The target is peptide methionine sulfoxide reductase MsrA.

Target sequence: MEKRLERAMFAGGCFWCMVQPFDKQPGIESVVSGYAGGTVENPTYEQVKTGTTGHYEVVHITYVPELFPFEKLLSLYWPQIDPTDPDGQFHDRGPQYRTAIFYENEEQRALAERSREALEKSGKFKKPIVTSILPMATFYPAEEEHQQFYKKNPMAYKEDREKSGRDEFIYKHWGK

Starting binder sequence: MTIDEALDRLENELFMEVIYAAEQSEIRKGTKEGKEYDFAADILDDAIKAVNYIKEERERAKQ

Every structure and binding effect described here is computed, and none has been measured.

With the starting binder as the baseline, what do Met16Leu and Ala22Gln do together?

Prediction: Affinity falls sharply. In the baseline, both residues sit on the binder's first helix, Met16 against the target's Ser75, Pro79 and Trp174, and Ala22 against its Arg114. The mutant has no reliable bound structure. Leucine may lack methionine's reach, or glutamine may crowd a spot suited to alanine.

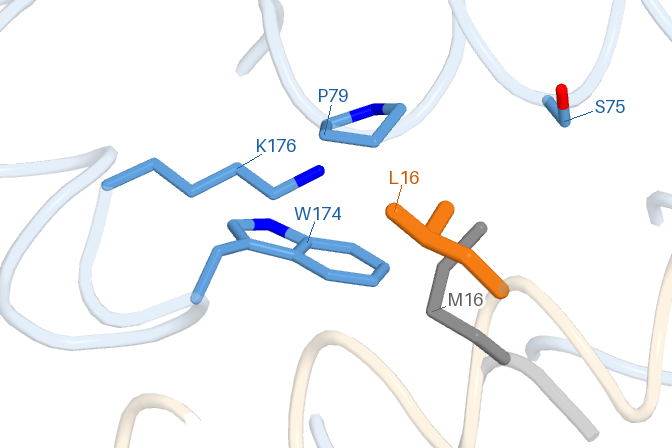
Met16Leu is shown with the old side chain gray, the new one orange, and target residues Ser75, Pro79, Trp174 and Lys176 blue. Dashes in these pictures mark polar contacts in a single prediction; the discussion ignores those that don't recur across predictions.

What about Asp38Glu and Ile48Thr, on the second helix?

Prediction: Computed affinity drops steeply. Binder Asp38 forms a salt bridge with target Arg114, while binder Ile48 grazes target Ser122. Glutamate keeps the charge but carries it farther out, and threonine is smaller and more polar than isoleucine. Either could matter, since the mutant cannot be placed with confidence.

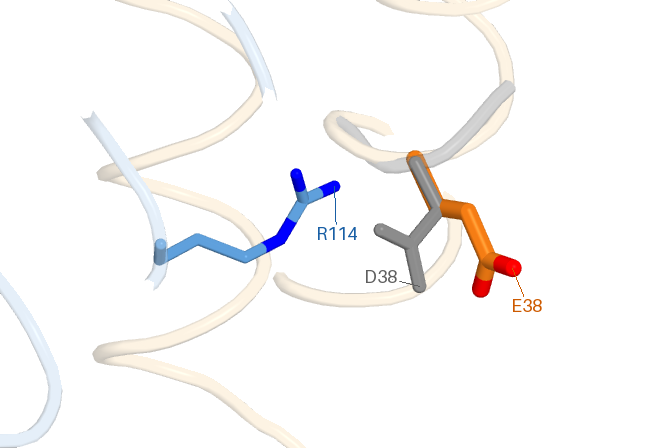
Asp38Glu is overlaid on the baseline pose beside target Arg114.

How does the binder respond to Asn12Ser alone?

Prediction: There is a large fall in expected affinity. Asn12, on the first helix, hydrogen-bonds to the target's Lys124 and rests against its Trp174. The mutant's contacts are uncertain, but serine, though also polar, is probably too short to serve both partners.

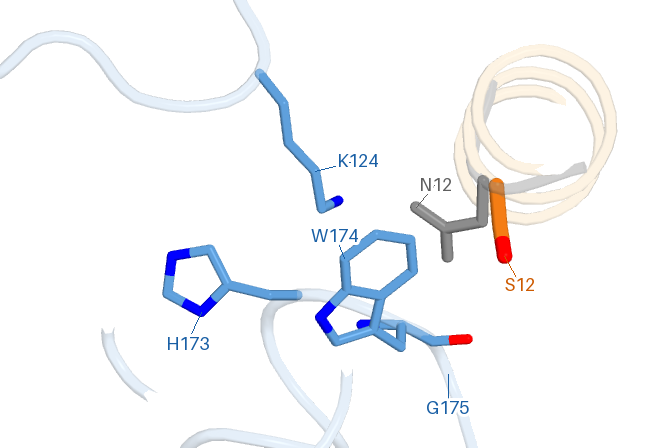
Asn12Ser is laid onto the baseline pose near target Lys124, His173 and Trp174.

Suppose the edits are Phe15Gln and Lys49Ala. What follows?

Prediction: Modelled affinity falls a long way. Binder Phe15 lies against the target's Ser122, Gly123, Lys124 and Trp174, whereas binder Lys49 has no lasting partner. No dependable pose emerges. Putting a polar amide in place of the hydrophobic ring is the likelier cause, though the pair does not isolate it.

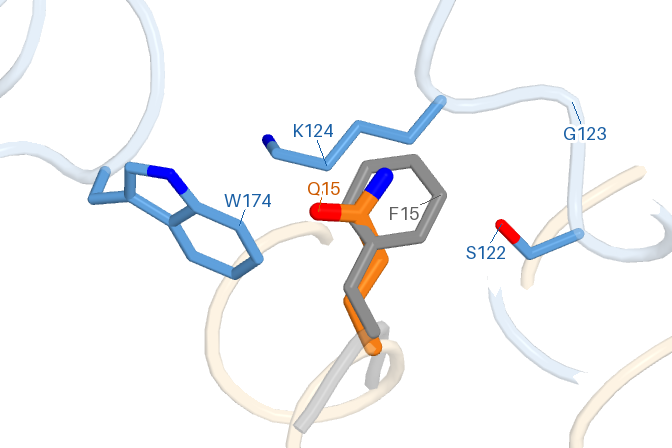
Phe15Gln appears on the baseline pose with target Ser122, Gly123, Lys124 and Trp174.

Where do Ile19Ser and Glu26Leu take the design?

Prediction: Affinity ends up far below the baseline's. Binder Ile19 meets target Ser115 and Leu119, and binder Glu26 lies along target Ala110, Leu111 and Arg114. The mutant's position is unresolved. Serine gives up hydrophobic bulk and leucine removes a negative charge near an arginine, so both are plausible costs.

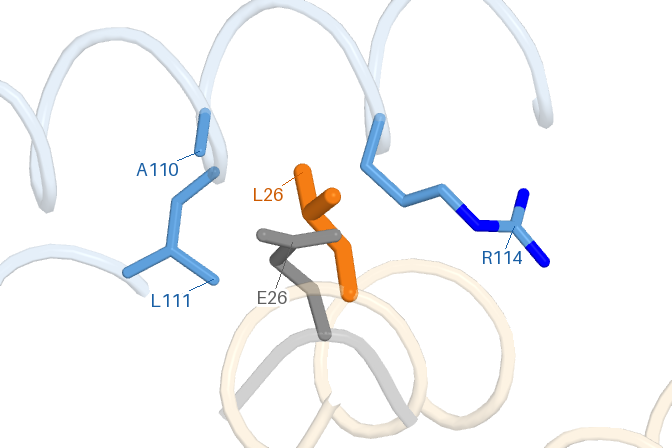
Glu26Leu is superimposed on the baseline pose by target Ala110, Leu111 and Arg114.

What comes of pairing Met16Phe with Glu23Leu?

Prediction: Computed affinity falls. The baseline sets Met16 against the target's Ser75, Pro79 and Trp174, and Glu23 against its Glu71 and Ser115, but the mutant has no trustworthy placement. A rigid ring may fit less well than flexible methionine, and leucine may be a poor match for the polar neighbours of position 23.

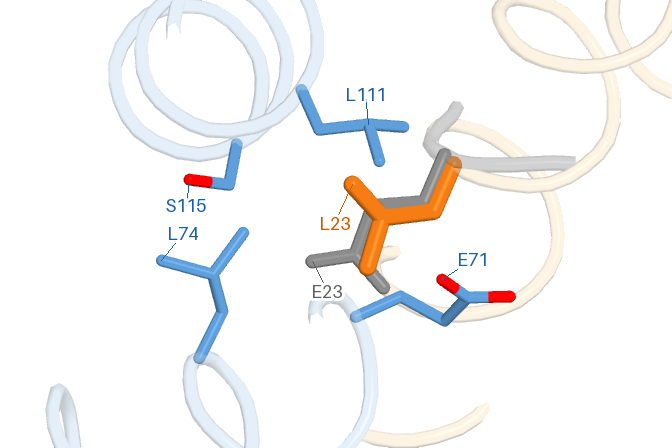
Glu23Leu is drawn among target Glu71, Leu74, Leu111 and Ser115.

How do the charge changes Glu26His and Lys49Glu play out?

Prediction: The fall in expected affinity is steep. Histidine replaces the binder's acid beside target Arg114 with a mostly neutral ring, while the charge reversal at binder position 49 involves no steady contact. This points tentatively to position 26, although there is no convincing mutant complex to check against.

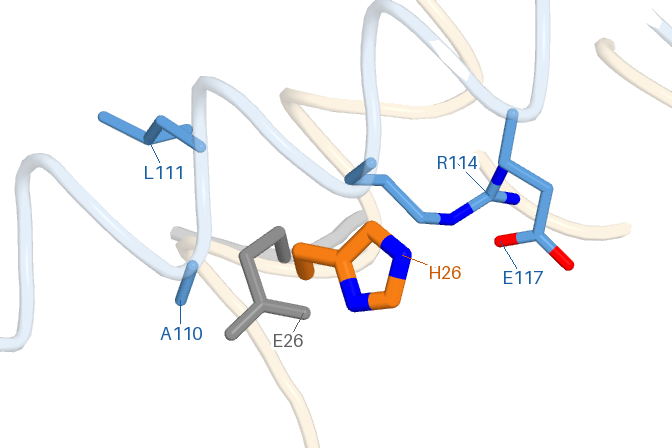
Glu26His is placed on the baseline pose with target Ala110, Leu111, Arg114 and Glu117.

What happens with Asp45Leu and Asn52Gln, both on the second helix?

Prediction: Affinity rises, and this mutant becomes the baseline. Binder Asp45 touches target Lys121 and forms a salt bridge with it; Leu45 instead lies against both Lys121 and Ser122. The bridge from binder Asp42 to that lysine also disappears. Binder position 52 trades a faint contact with target Lys126 for faint ones with Ser122 and Gly123. Covering the lysine's hydrocarbon stem may be worth more than exposed charge pairs, but neither edit is tested alone.

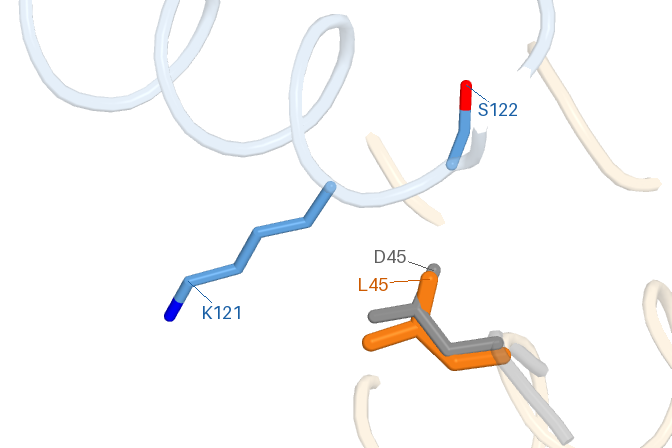
Asp45Leu is seen next to target Lys121 and Ser122.

With Leu45 and Gln52 in place, what do Phe15Met and Glu23Asp bring?

Prediction: Modelled affinity declines. Met15 keeps the ring's contacts with target Ser122, Lys124 and Trp174 and adds Leu119. The shorter Asp23 retains target Glu71 and Leu111 but loses Ser115, and binder Ile19 comes away from target Ser115 and Leu119. Looser packing along the first helix may account for the decline.

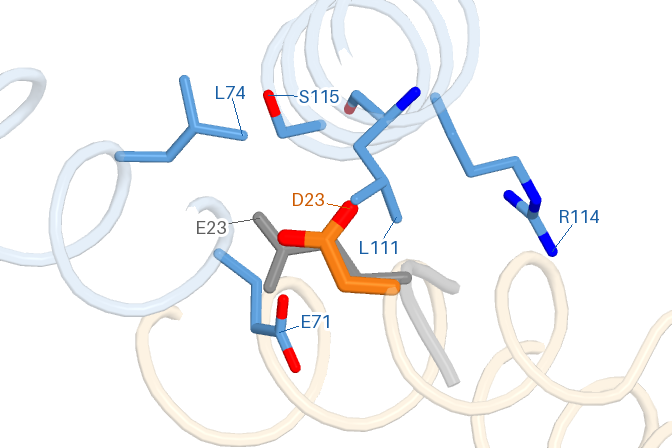
Glu23Asp is pictured with target Glu71, Leu111 and Ser115.

How does a mutant carrying Val18Leu and Ile27Thr fare?

Prediction: Its computed affinity falls heavily. Binder Val18 only brushes target Ala118 and Ser122, and Leu18 settles against Ala118. Thr27 exchanges isoleucine's packing with target Glu71 and Leu111 for a hydrogen bond to Glu71. Elsewhere, binder Lys49 gains a hydrogen bond to the backbone of target Lys121, while binder Ile19 loses target Leu119. The new bonds apparently fail to repay the lost hydrophobic contacts.

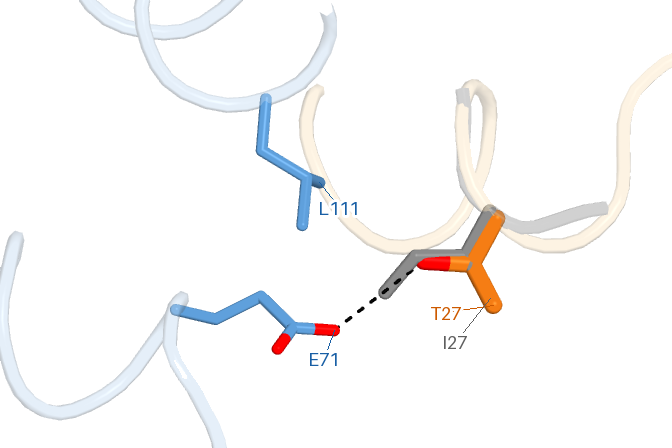
Ile27Thr is shown beside target Glu71 and Leu111.

What does Leu45Arg do by itself?

Prediction: Affinity drops sharply. Binder Leu45 covers target Lys121 and Ser122, and with arginine there, no clear binding arrangement is found. Repulsion between the new positive charge and that lysine is a reasonable explanation.

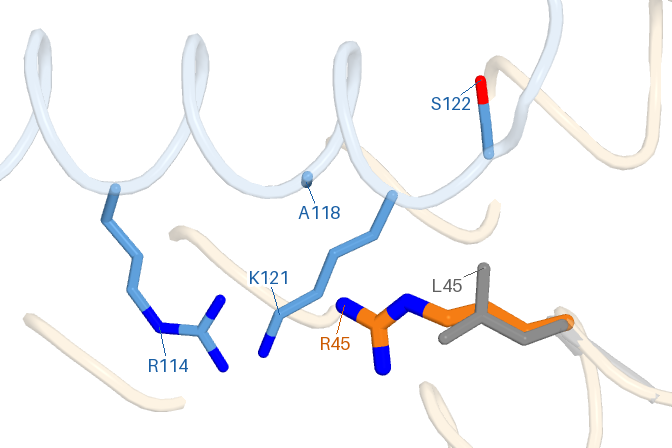
Leu45Arg is overlaid on the baseline pose near target Arg114, Ala118, Lys121 and Ser122.

And Ala22Gln, this time without a companion edit?

Prediction: A large loss of expected affinity follows. The binder's alanine tucks against target Arg114, and the mutant has no well-defined pose, which suggests too little room for glutamine. This edit could therefore explain the earlier result with Met16Leu, whose own effect stays unknown.

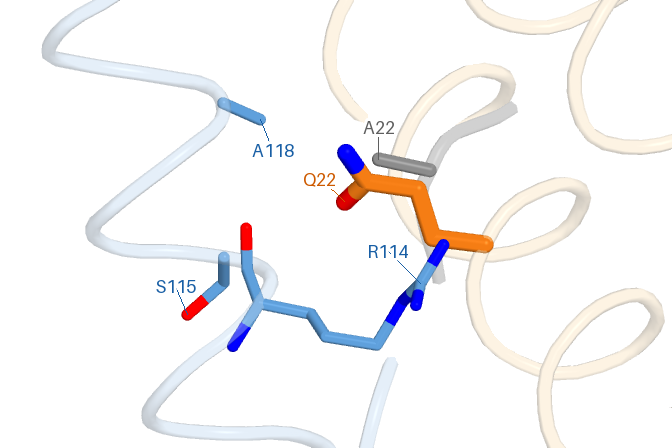
Ala22Gln is drawn with target Arg114, Ser115 and Ala118.

What is the effect of Asp38Val together with Leu45Ala?

Prediction: Modelled affinity falls steeply. Valine cannot form the salt bridge that Asp38 makes with target Arg114, and alanine offers little of leucine's surface to target Lys121 and Ser122. The second helix may lose two footholds at once, though the mutant's contacts cannot be assigned.

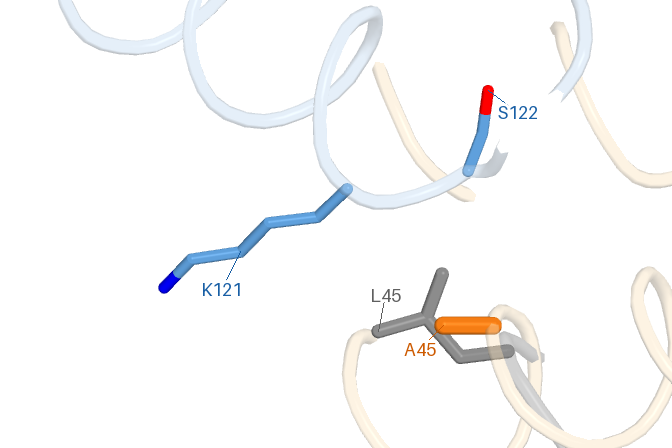
Leu45Ala appears alongside target Lys121 and Ser122.

Farther along the second helix, what do Gln52Ser and Tyr53Glu do?

Prediction: Computed affinity rises, and both edits join the baseline. Binder Gln52 skims target Ser122 and Gly123, whereas Ser52 has no persistent partner. Neither tyrosine nor glutamate at binder position 53 stays in touch with the target. The contacts do not explain this gain.

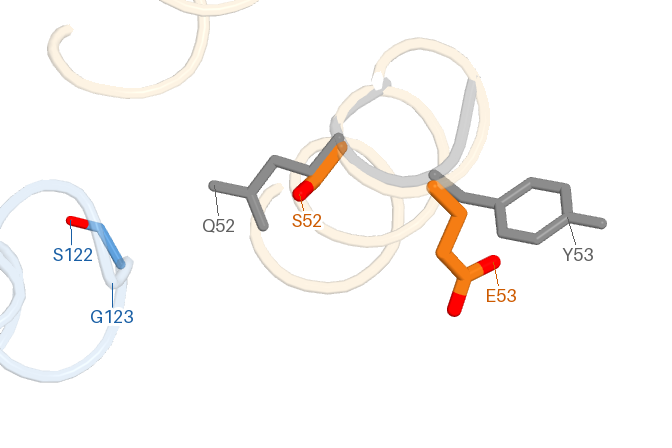
Gln52Ser and Tyr53Glu are shown with target Ser122 and Gly123.

From this baseline, where do Glu23Gly and Leu45Met lead?

Prediction: Affinity falls by a wide margin. Glycine removes the side chain that meets target Glu71, Leu111 and Ser115, and it tends to destabilize helices. Methionine is a more flexible partner than leucine for target Lys121 and Ser122. The bound structure is uncertain, and the two effects cannot be separated.

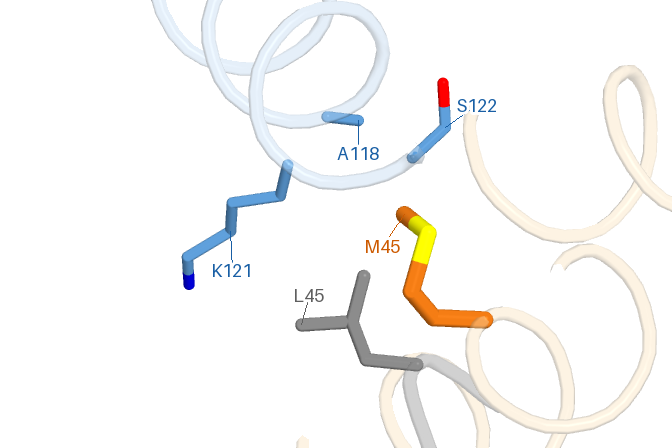
Leu45Met is seen near target Ala118, Lys121 and Ser122.

What if Met16Ile is combined with Ile27Tyr?

Prediction: Expected affinity goes down, and the binder sits differently. Its residue 16 leaves target Ser75, Pro79 and Trp174 for Leu119 and Ser122. Its residue 27 gives up target Glu71 and Leu111 and finds no stable replacement. Side-chain shape, beyond hydrophobicity, seems to matter at one or both positions.

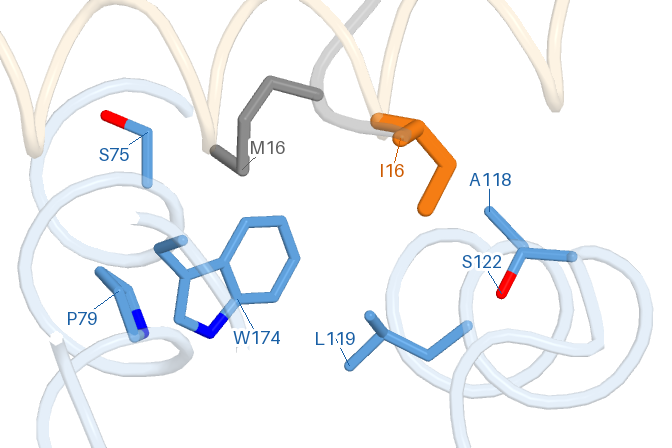
Met16Ile is pictured with target Ser75, Pro79, Leu119, Ser122 and Trp174.

How about two amides, Glu23Gln and Ile27Asn?

Prediction: Modelled affinity falls greatly. The binder adopts another pose, and both positions leave target Glu71 and Leu111. Gln23 now touches target Pro79, Ile170 and Trp174 and hydrogen-bonds to Gln80, while Asn27 bonds to the backbone of target Gly175 and leans on Lys176. As with threonine, a polar residue at binder position 27 may fail to hold the original patch, though neither case isolates it.

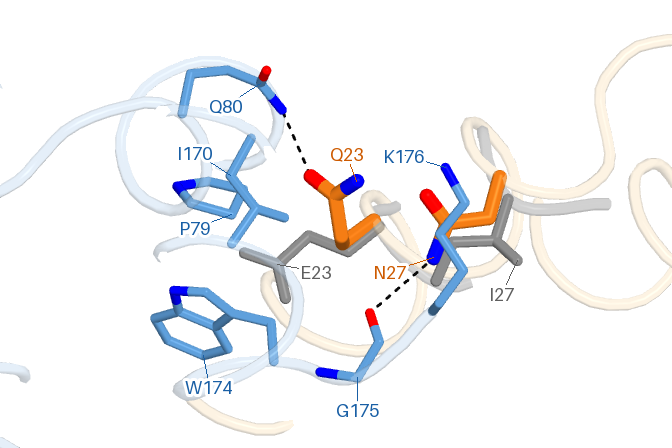
Glu23Gln and Ile27Asn are shown near target Pro79, Gln80, Trp174 and Gly175, with the baseline binder laid onto the mutant's pose.

What does the single edit Phe15Val do?

Prediction: Affinity rises sharply, and Val15 is carried forward. Valine keeps phenylalanine's contacts with target Ser122, Lys124 and Trp174. Binder Asn12 gains a hydrogen bond to the backbone of target His173, and binder Ala22 swaps its packing against target Arg114 for a hydrogen bond through its own backbone. Binder Leu45 loses target Ser122. A compact hydrophobic side chain may let the first helix seat better, in a way that the ring and the longer glutamine and methionine perhaps do not.

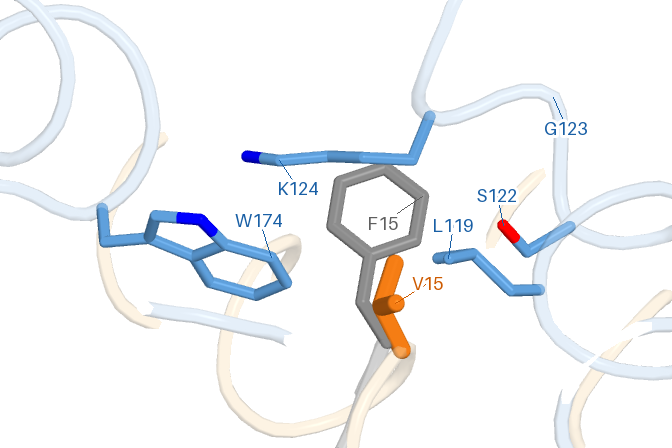
Phe15Val is drawn among target Leu119, Ser122, Gly123, Lys124 and Trp174.

What do Ile19Arg and Glu26Gln make of this baseline?

Prediction: Computed affinity falls far, and the binder shifts position. Baseline Ile19 nestles against target Ser115, Ala118 and Leu119, and Glu26 forms a salt bridge with target Arg114. Arg19 instead pairs with target Glu120 and bonds to the backbone of Ile129, but lies against the target's like-charged Arg116. Gln26 moves to target Gly37, Leu134 and Pro135. A long, charged side chain probably suits the isoleucine's site poorly, and the lost bridge may add to the cost.

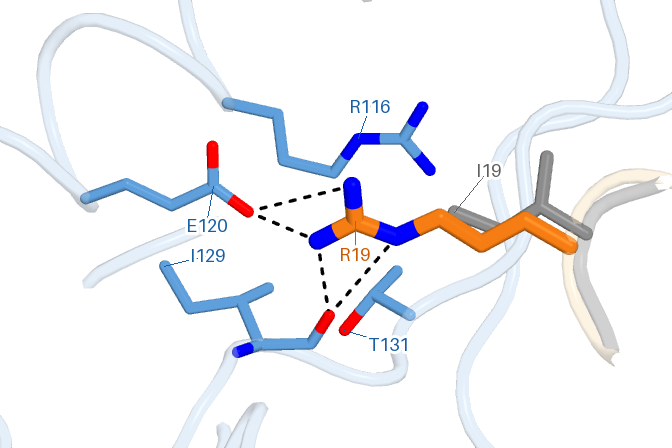
Ile19Arg is shown with target Arg116, Glu120, Ile129 and Thr131, with the baseline binder laid onto the mutant's pose.

The best design overall differs from the start by Phe15Val, Asp45Leu, Asn52Ser and Tyr53Glu. Its predicted affinity is far higher, and its interface is modelled with confidence.

Final binder sequence: MTIDEALDRLENELVMEVIYAAEQSEIRKGTKEGKEYDFAADILLDAIKAVSEIKEERERAKQ

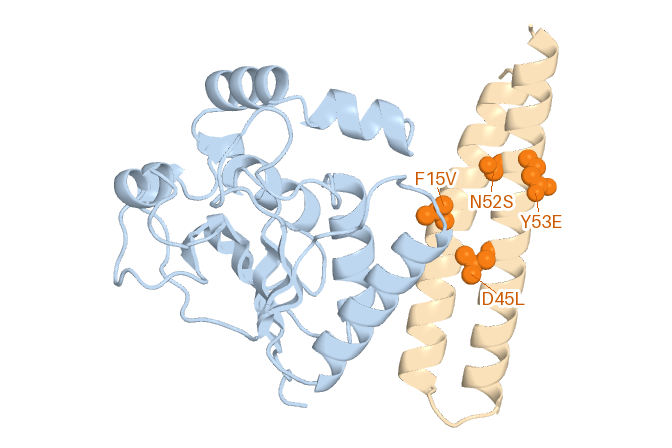
The whole final complex is shown with the target pale blue, the binder pale orange, and the side chains that differ from the start as orange spheres.

So what does MsrA want from a binder? The predictions favor a first helix with a closely fitted hydrophobic face: compact Val15 against target Ser122, Lys124 and Trp174; flexible Met16 against target Ser75, Pro79 and Trp174; Ile19 against target Ala118 and Leu119; and Ile27 against target Leu111. Along the same helix, they favor Asn12 for hydrogen bonds to target Lys124 and His173, a small Ala22 beside target Arg114, and a full-length Glu23 reaching target Ser115.

They also favor two binder acids, Glu26 and Asp38, around target Arg114, and nonpolar contacts from the second helix, with Leu45 on target Lys121 and Ile48 on target Ser122. Binder Ser52 and Glu53 are favored as a pair, for no visible reason.

Single edits argue most clearly against serine at binder position 12, a bulky ring at 15, glutamine at 22 and arginine at 45. Paired edits suggest, less firmly, avoiding polar side chains at 15, 19 and 27, replacing Met16, shortening Glu23, or removing the acids at 26 and 38. Throughout, the predictions favor new hydrogen bonds and salt bridges only when the first helix's hydrophobic contacts survive.